# A minibinder for bacterial phosphoribosylpyrophosphate synthetase

Target sequence: MELHAYQTVADAVRDLEKRGFTANFEMIDKKFQAAGSGRTFMSGDLKIVEHYRFEGASDPEELAVVYAIQAVDGTRGNLVDAYGAYANPDLSAFLKDVPISEP

Starting binder sequence: NEELRRAIRNDRRELGVYLRIIRRLKRKIKKGGGKKREKYEDDLRVIKRAFRRIIVRAIRRIKELIRRLRNQ

Modelled complex:
Amino acid sequence: MELHAYQTVADAVRDLEKRGFTANFEMIDKKFQAAGSGRTFMSGDLKIVEHYRFEGASDPEELAVVYAIQAVDGTRGNLVDAYGAYANPDLSAFLKDVPISEP
Amino acid sequence: NEELRRAIRNDRRELGVYLRIIRRLKRKIKKGGGKKREKYEDDLRVIKRAFRRIIVRAIRRIKELIRRLRNQ
């Protein structure tokens, strides 16, 4: 895996999409799903392949985490969450059980 | 219904991330953007696409919450 340092959320999302992380993952009623397919995933079905924190250093308005996620069925997608106090607690709790791959 | 309300609140949090980025990009483009104008416009397209997906998701959840409250 390449190590990447993105300046902005847009840079991260653009590059991840170019690299095939194009699925739109979402939490619906405690289910983690890929939109469109309706396929539901448990935390054990997923790996966080990459994650990038934007803590306001490069752009004071960008307080976010971008995740690159791969599922066992080969689905790859990206996901953006707020960083810090405004982070999605349901998503954070779910992702705590998702293995993180080394970059 | 509390899980659904929580999901809607979390959607609002995520939308806030994108909205702040959109506002900043629009400011940079209005100031002329200089050599980076095309990049800023492309960044805006990337961010707006994601923002619109979350809006659609949030509206769907709000409609479902209203439906559930009417059926109680």

All structures and effects on binding described here were computed, and none has been tested by experiment.

## The target's Arg14 and the binder's first helix

The first mutant changed Asp42 to Leu in the binder's second helix, and the predicted effect was strongly negative. Asp42 had formed a salt bridge with the target's Arg14, whereas the mutant could not be placed reliably on the target. Leucine cannot pair with a positive charge, which probably accounted for the loss. The starting design remained the parent sequence, the best so far and the basis for the next mutant.

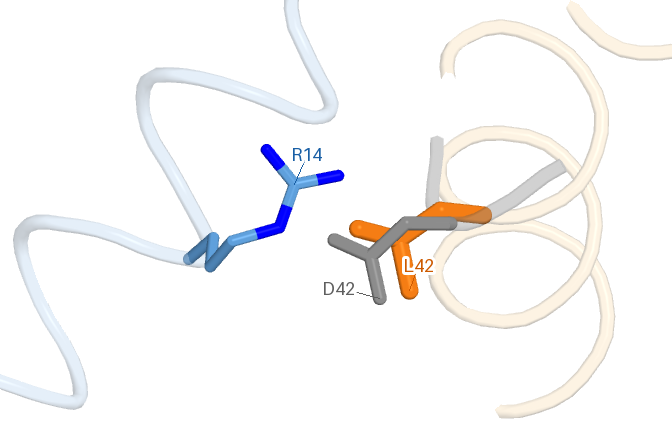
Asp42 to Leu beside target Arg14, with the old side chain in gray, the new one in orange and the target in blue. Each close-up shows one of several predicted models, with close polar atoms joined by dashes; the text goes by what most predictions agree on, which may be fewer bonds.

Changing Asn10 to Gly in the first helix together with Ile66 to Leu in the second was expected to enhance affinity. Asn10 had packed against and hydrogen-bonded to target Asn88, which glycine only grazed, but binder Arg13 gained hydrogen bonds to the backbone of target Tyr86 and Ala87. Position 66 made no lasting contact in either form. Removing a side chain may have let the helix settle against this loop, although neither change was tested alone. Both entered the parent sequence.

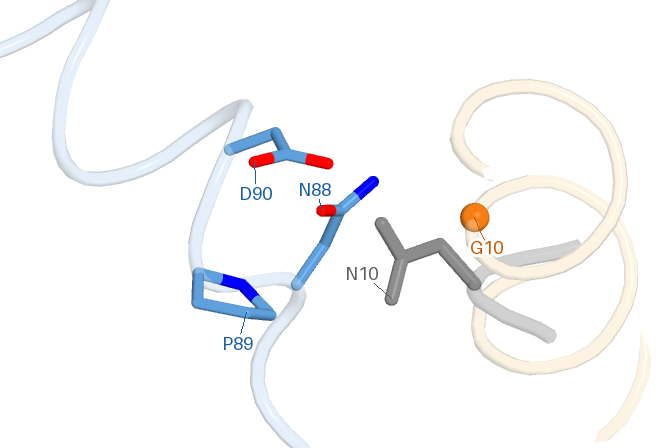
Asn10 to Gly near target Asn88, Pro89 and Asp90.

Glu14 to Gln, in the first helix, was expected to reduce affinity greatly. The glutamate had rested against target Val80, while glutamine only brushed Val80 and neighboring Leu79. Binder Arg6 switched its salt bridge from target Asp90 to Asp29, and binder Arg13 lost its hydrogen bond to target Tyr86. A change of almost identical size thus seemed to disturb contacts along the helix.

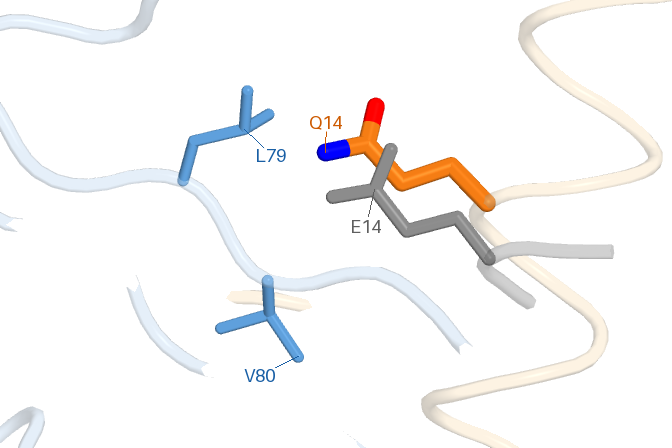
Glu14 to Gln near target Leu79 and Val80.

The next mutant combined Glu14 to Asp with Arg24 to His, both in the first helix, and had a large negative predicted effect. In the parent sequence, Glu14 lay against target Val80, and Arg24 touched target Glu61 and formed a salt bridge with target Asp59. The mutant gave no dependable complex. Both replacements were shorter, and histidine is mostly uncharged, so lost reach or lost charge could have been responsible.

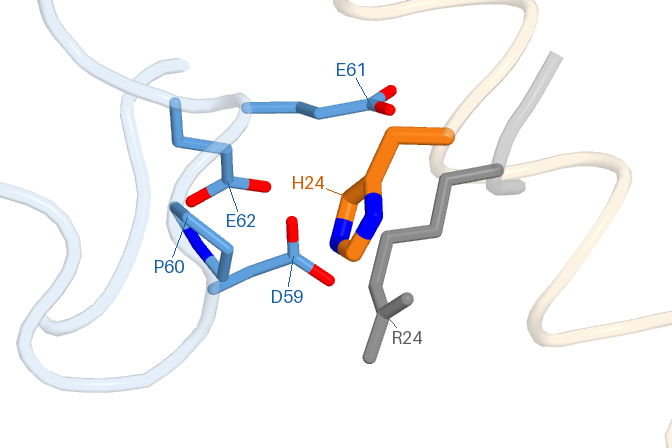
Arg24 to His beside target Asp59, Pro60, Glu61 and Glu62.

For Arg6 to Phe, near the start of the first helix, the predicted effect was strongly negative. A salt bridge to target Asp90 gave way to a glancing contact, and binder Arg13 lost its hydrogen bond to target Ala87. New contacts elsewhere did not compensate, suggesting that an aromatic ring was a poor partner for this acidic site.

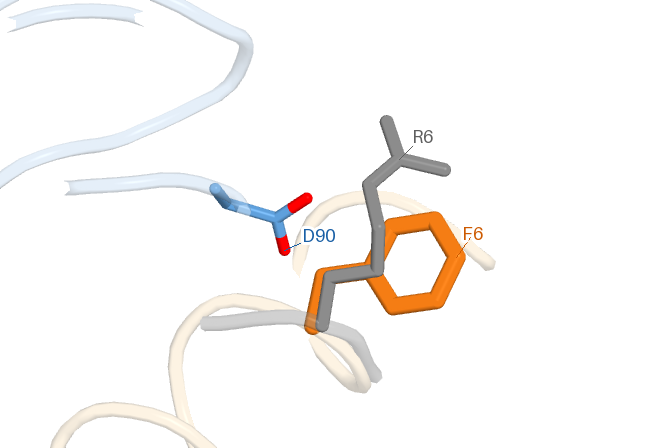
Arg6 to Phe beside target Asp90.

Arg27 to Lys in the first helix and Lys39 to Leu in the second were together expected to reduce affinity sharply. The original residues had formed salt bridges with target Glu61 and Asp11, respectively, and the mutant's position on the target was uncertain. Leucine removed a likely repulsion from target Arg14 but also the attraction to Asp11, while lysine kept the charge at position 27 with less reach. Their contributions could not be separated.

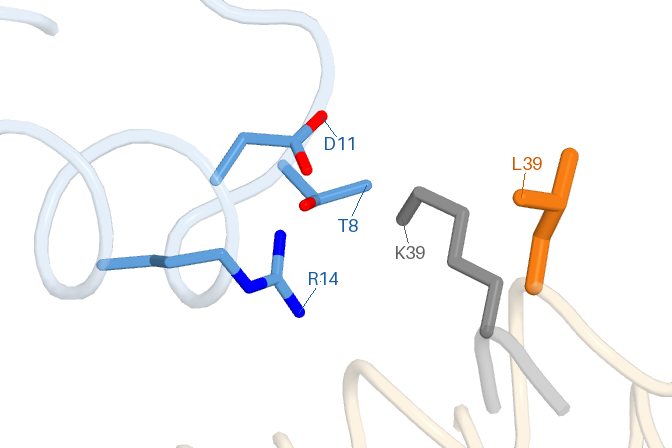
Lys39 to Leu near target Thr8, Asp11 and Arg14.

A large negative effect was predicted for Val17 to Ala combined with Lys28 to Glu, both in the first helix. Val17 had packed against target Ala82, and Lys28 had paired with target Asp59; the mutant found no convincing placement. Alanine offered less nonpolar surface, and glutamate put a negative charge near an acidic loop, so either could have done harm.

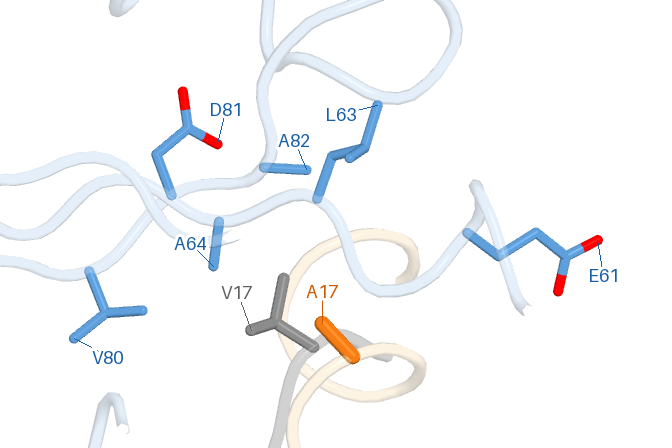
Val17 to Ala among target residues including Val80, Asp81 and Ala82.

## The target's Gly36 loop and acidic patches

Arg57 to Gln, in the second helix, had a positive predicted effect. Arginine had lain against target Glu26, whereas glutamine packed against target Ala35 and hydrogen-bonded to the backbone of target Gly36. The binder also shifted: its Arg6 exchanged target Asp90 for Asp29, and its Arg13 gained a salt bridge to target Asp81. The shorter, neutral amide apparently suited the loop backbone, though the shift may have contributed as well. Gln57 was carried forward.

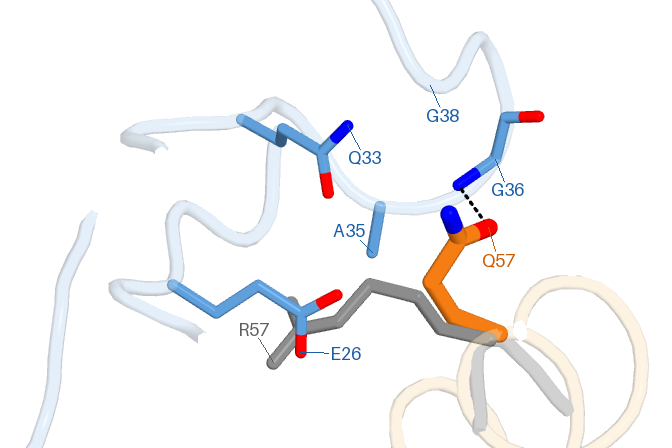
Arg57 to Gln near target Glu26, Ala35 and Gly36, with the earlier binder superimposed on the new pose.

Changing Arg24 to Glu in the first helix was expected to reduce affinity. In the shifted parent sequence, Arg24 formed a salt bridge with target Glu62. Glutamate lost that pairing and sat close to target Asp59, probably turning attraction to this acidic loop into repulsion.

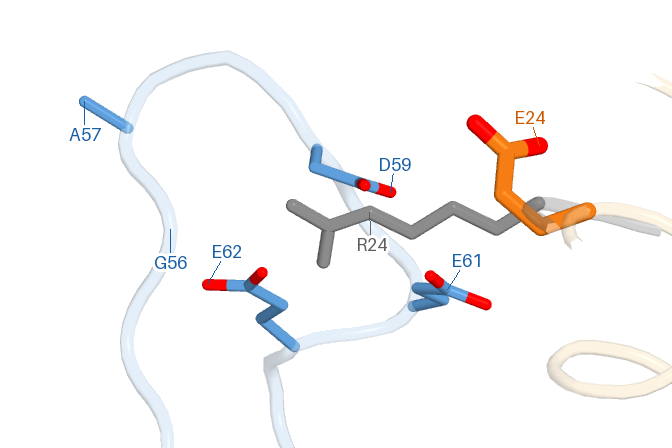
Arg24 to Glu near target Asp59, Glu61 and Glu62.

With Arg49 changed to Tyr in the second helix, the predicted effect was severely negative. Arg49 had made a salt bridge with Glu17 on the target's helix, and no reliable binding arrangement emerged for the mutant. Tyrosine can donate a hydrogen bond, but it lacks the positive charge and flexibility that this site appeared to need.

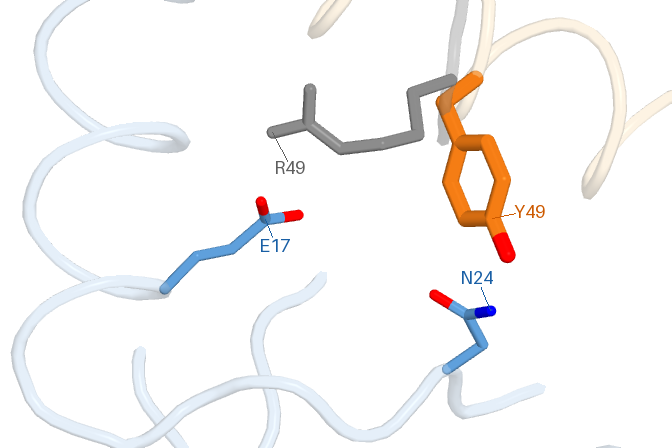
Arg49 to Tyr near target Glu17 and Asn24.

Arg6 to Pro had a negative predicted effect. Arginine had packed against target Asp29 and formed a salt bridge with it, while proline kept no consistent contact. Proline can also distort a helix, but the simplest inference covering both proline and phenylalanine was that binder position 6 benefited from a positive charge.

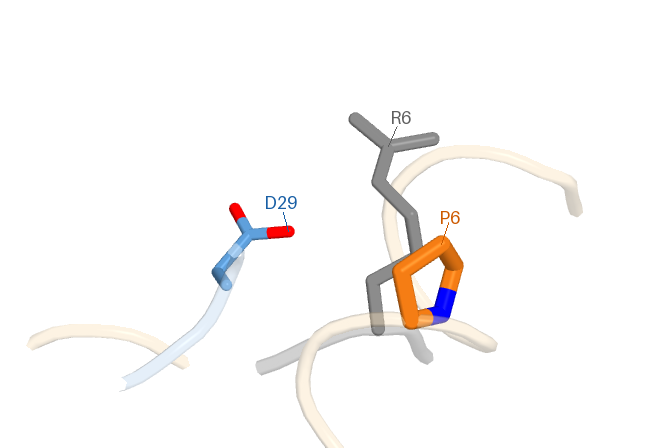
Arg6 to Pro beside target Asp29.

Val17 to Ile, in the first helix, was expected to leave affinity essentially unchanged. Valine touched target Asp81, and isoleucine reached target Ala82 as well. The site seemed to accommodate a slightly larger branched side chain without rewarding it, and the parent sequence kept valine.

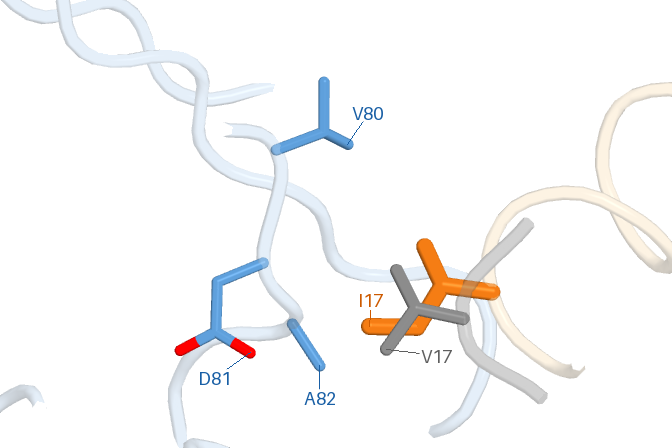
Val17 to Ile beside target Val80, Asp81 and Ala82.

At the binder's amino end, Glu3 to Arg was expected to reduce affinity. Glutamate had scarcely met target Asp29 and Lys31, whereas arginine formed a salt bridge with Asp29. However, binder Arg53 lost a salt bridge to target Glu17, and binder Glu14 and Arg24 lost packing against target Glu26 and Glu62, respectively. These losses may have outweighed the local gain.

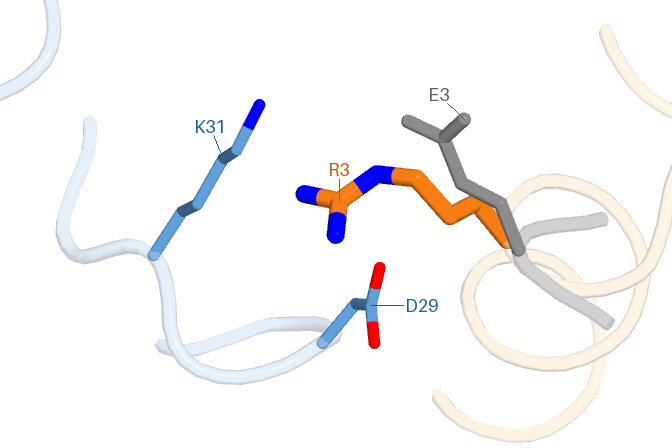
Glu3 to Arg near target Asp29 and Lys31.

## The target's helix and strands

The predicted effect of Asp43 to Gln, in the second helix, was positive. Aspartate had made a hydrogen bond to target Thr8 and a salt bridge to target Arg14, but lay near the like charge of target Asp11. Glutamine gave up those bonds, kept the packing against target Ala10 and rested against Arg14. Elsewhere, binder Leu25 met target Ala10 and binder Arg24 paired with target Asp59, although binder Arg13 and Lys39 lost salt bridges. Relief of repulsion and improved packing plausibly repaid the cost. Gln43 joined the parent sequence.

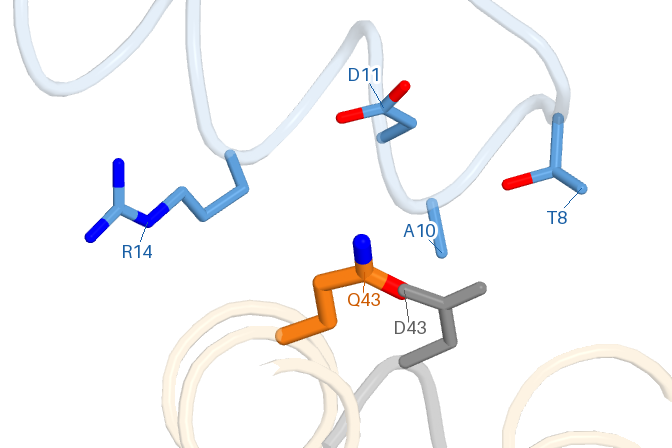
Asp43 to Gln among target Thr8, Ala10, Asp11 and Arg14.

Tyr18 to Leu, in the first helix, was expected to reduce affinity greatly. Tyrosine had only skimmed target Asn78 and Val80, yet the mutant could not be positioned with confidence. Such light contacts did not explain so large an effect.

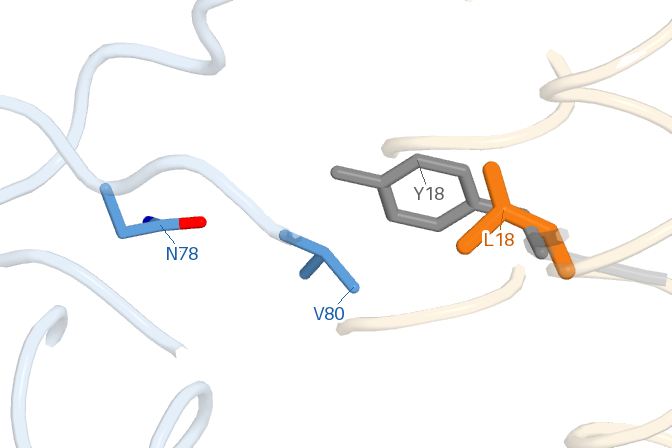
Tyr18 to Leu near target Asn78 and Val80, with the mutant superimposed on the earlier design's pose.

The adjacent changes Arg53 to Phe and Ile54 to Leu, in the second helix, had a strongly negative predicted effect. Arg53 had hydrogen-bonded to the target's Asn24 and Thr22 backbone and packed against its Ala35, while Ile54 made only marginal contact. The mutant had no well-defined placement. Phenylalanine's inability to make those hydrogen bonds was a plausible cause, but a contribution from Leu54 could not be excluded.

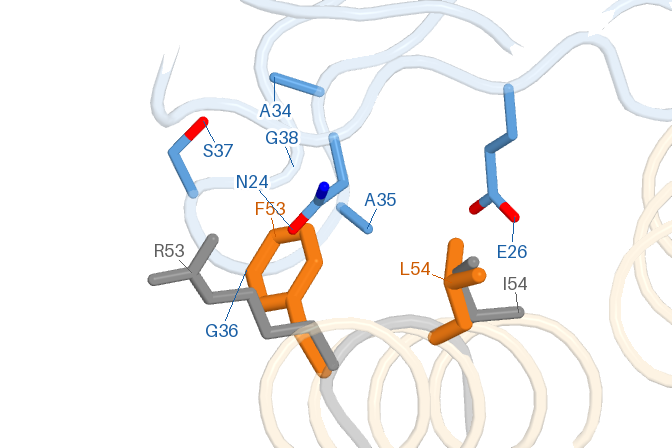
Arg53 to Phe and Ile54 to Leu near target Asn24, Glu26 and Ala35, with the mutant superimposed on the earlier design's pose.

Glu14 to Gln was tried in the updated parent sequence, and the predicted effect was again strongly negative. Glutamate now packed against target Glu26 and Ile28, despite sharing the charge of Glu26. Glutamine instead hydrogen-bonded to the backbone of target Val80. Binder Arg24 and Arg61 lost salt bridges to target Asp59 and Glu26, respectively, and binder Arg60 lost its hydrogen bond to target Gly36. Removing an apparent repulsion seemed to cost more elsewhere than it gained.

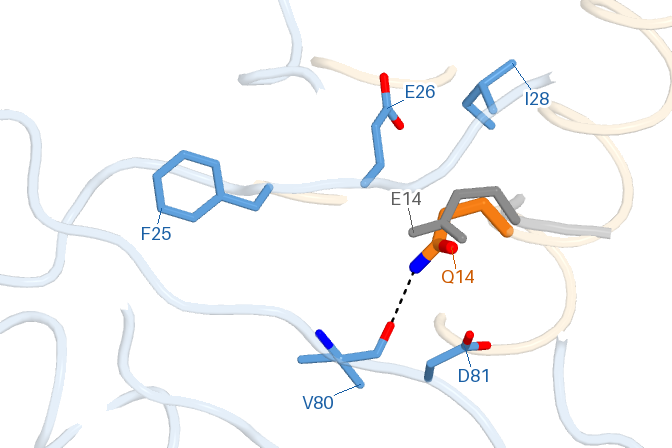
Glu14 to Gln near target Glu26, Ile28 and Val80.

Changing Glu14 to Tyr was expected to reduce affinity by a wide margin. Tyrosine kept contact with target Glu26, packed against target Leu79 in place of Ile28, and hydrogen-bonded to the backbone of target Phe25. Meanwhile, binder Arg6 lost its hold on target Asp29, and binder Arg13 its packing against target Asn88. As with glutamine, other contacts suffered, although why they depended on glutamate remained unclear.

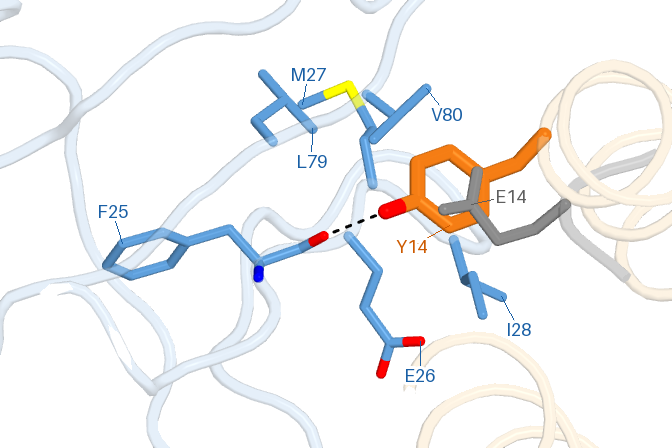
Glu14 to Tyr near target Phe25, Glu26, Ile28 and Leu79.

## The interface as a whole

The best design carried Asn10 to Gly, Asp43 to Gln, Arg57 to Gln and Ile66 to Leu. Its interface was modeled with confidence, and together the changes were expected to enhance affinity greatly over the starting design.

Final binder sequence: NEELRRAIRGDRRELGVYLRIIRRLKRKIKKGGGKKREKYEDQLRVIKRAFRRIIVQAIRRIKELLRRLRNQ

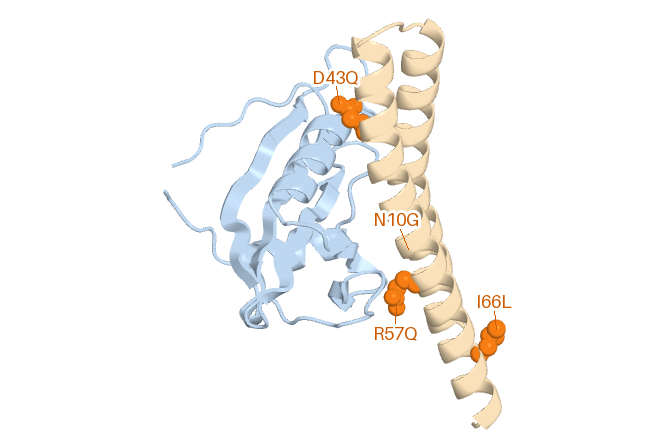
The final complex, with the target in pale blue, the binder in pale orange and the side chains that differ from the start as orange spheres.

The predictions favored a binder that met the target's charges with long basic side chains and a well-placed acid. In the final model, binder Arg6 paired with target Asp29, Arg24 with target Asp59 and Glu62, Arg49 with target Glu17, and Asp42 with target Arg14. Nonpolar packing came from binder Val17, where isoleucine served about equally well, and from binder Ile21, Leu25, Val46 and Ile47, which faced the target's helix but were never varied.

Hydrogen-bond donors suited the target's loop backbones, with binder Arg13 engaging target Tyr86 and Ala87, Arg53 engaging target Thr22, and Gln57 and Arg60 engaging target Gly36. Neutral glutamine was favored over the original charged residues at binder positions 43 and 57. The predictions also favored keeping binder Glu14 and Tyr18, although their own contacts gave little reason to expect it.

The changes to avoid, according to the models, were replacing a salt-bridging residue with a nonpolar or aromatic one, placing an acid against the target's Asp59 loop, and gaining a local contact at the expense of the wider interface.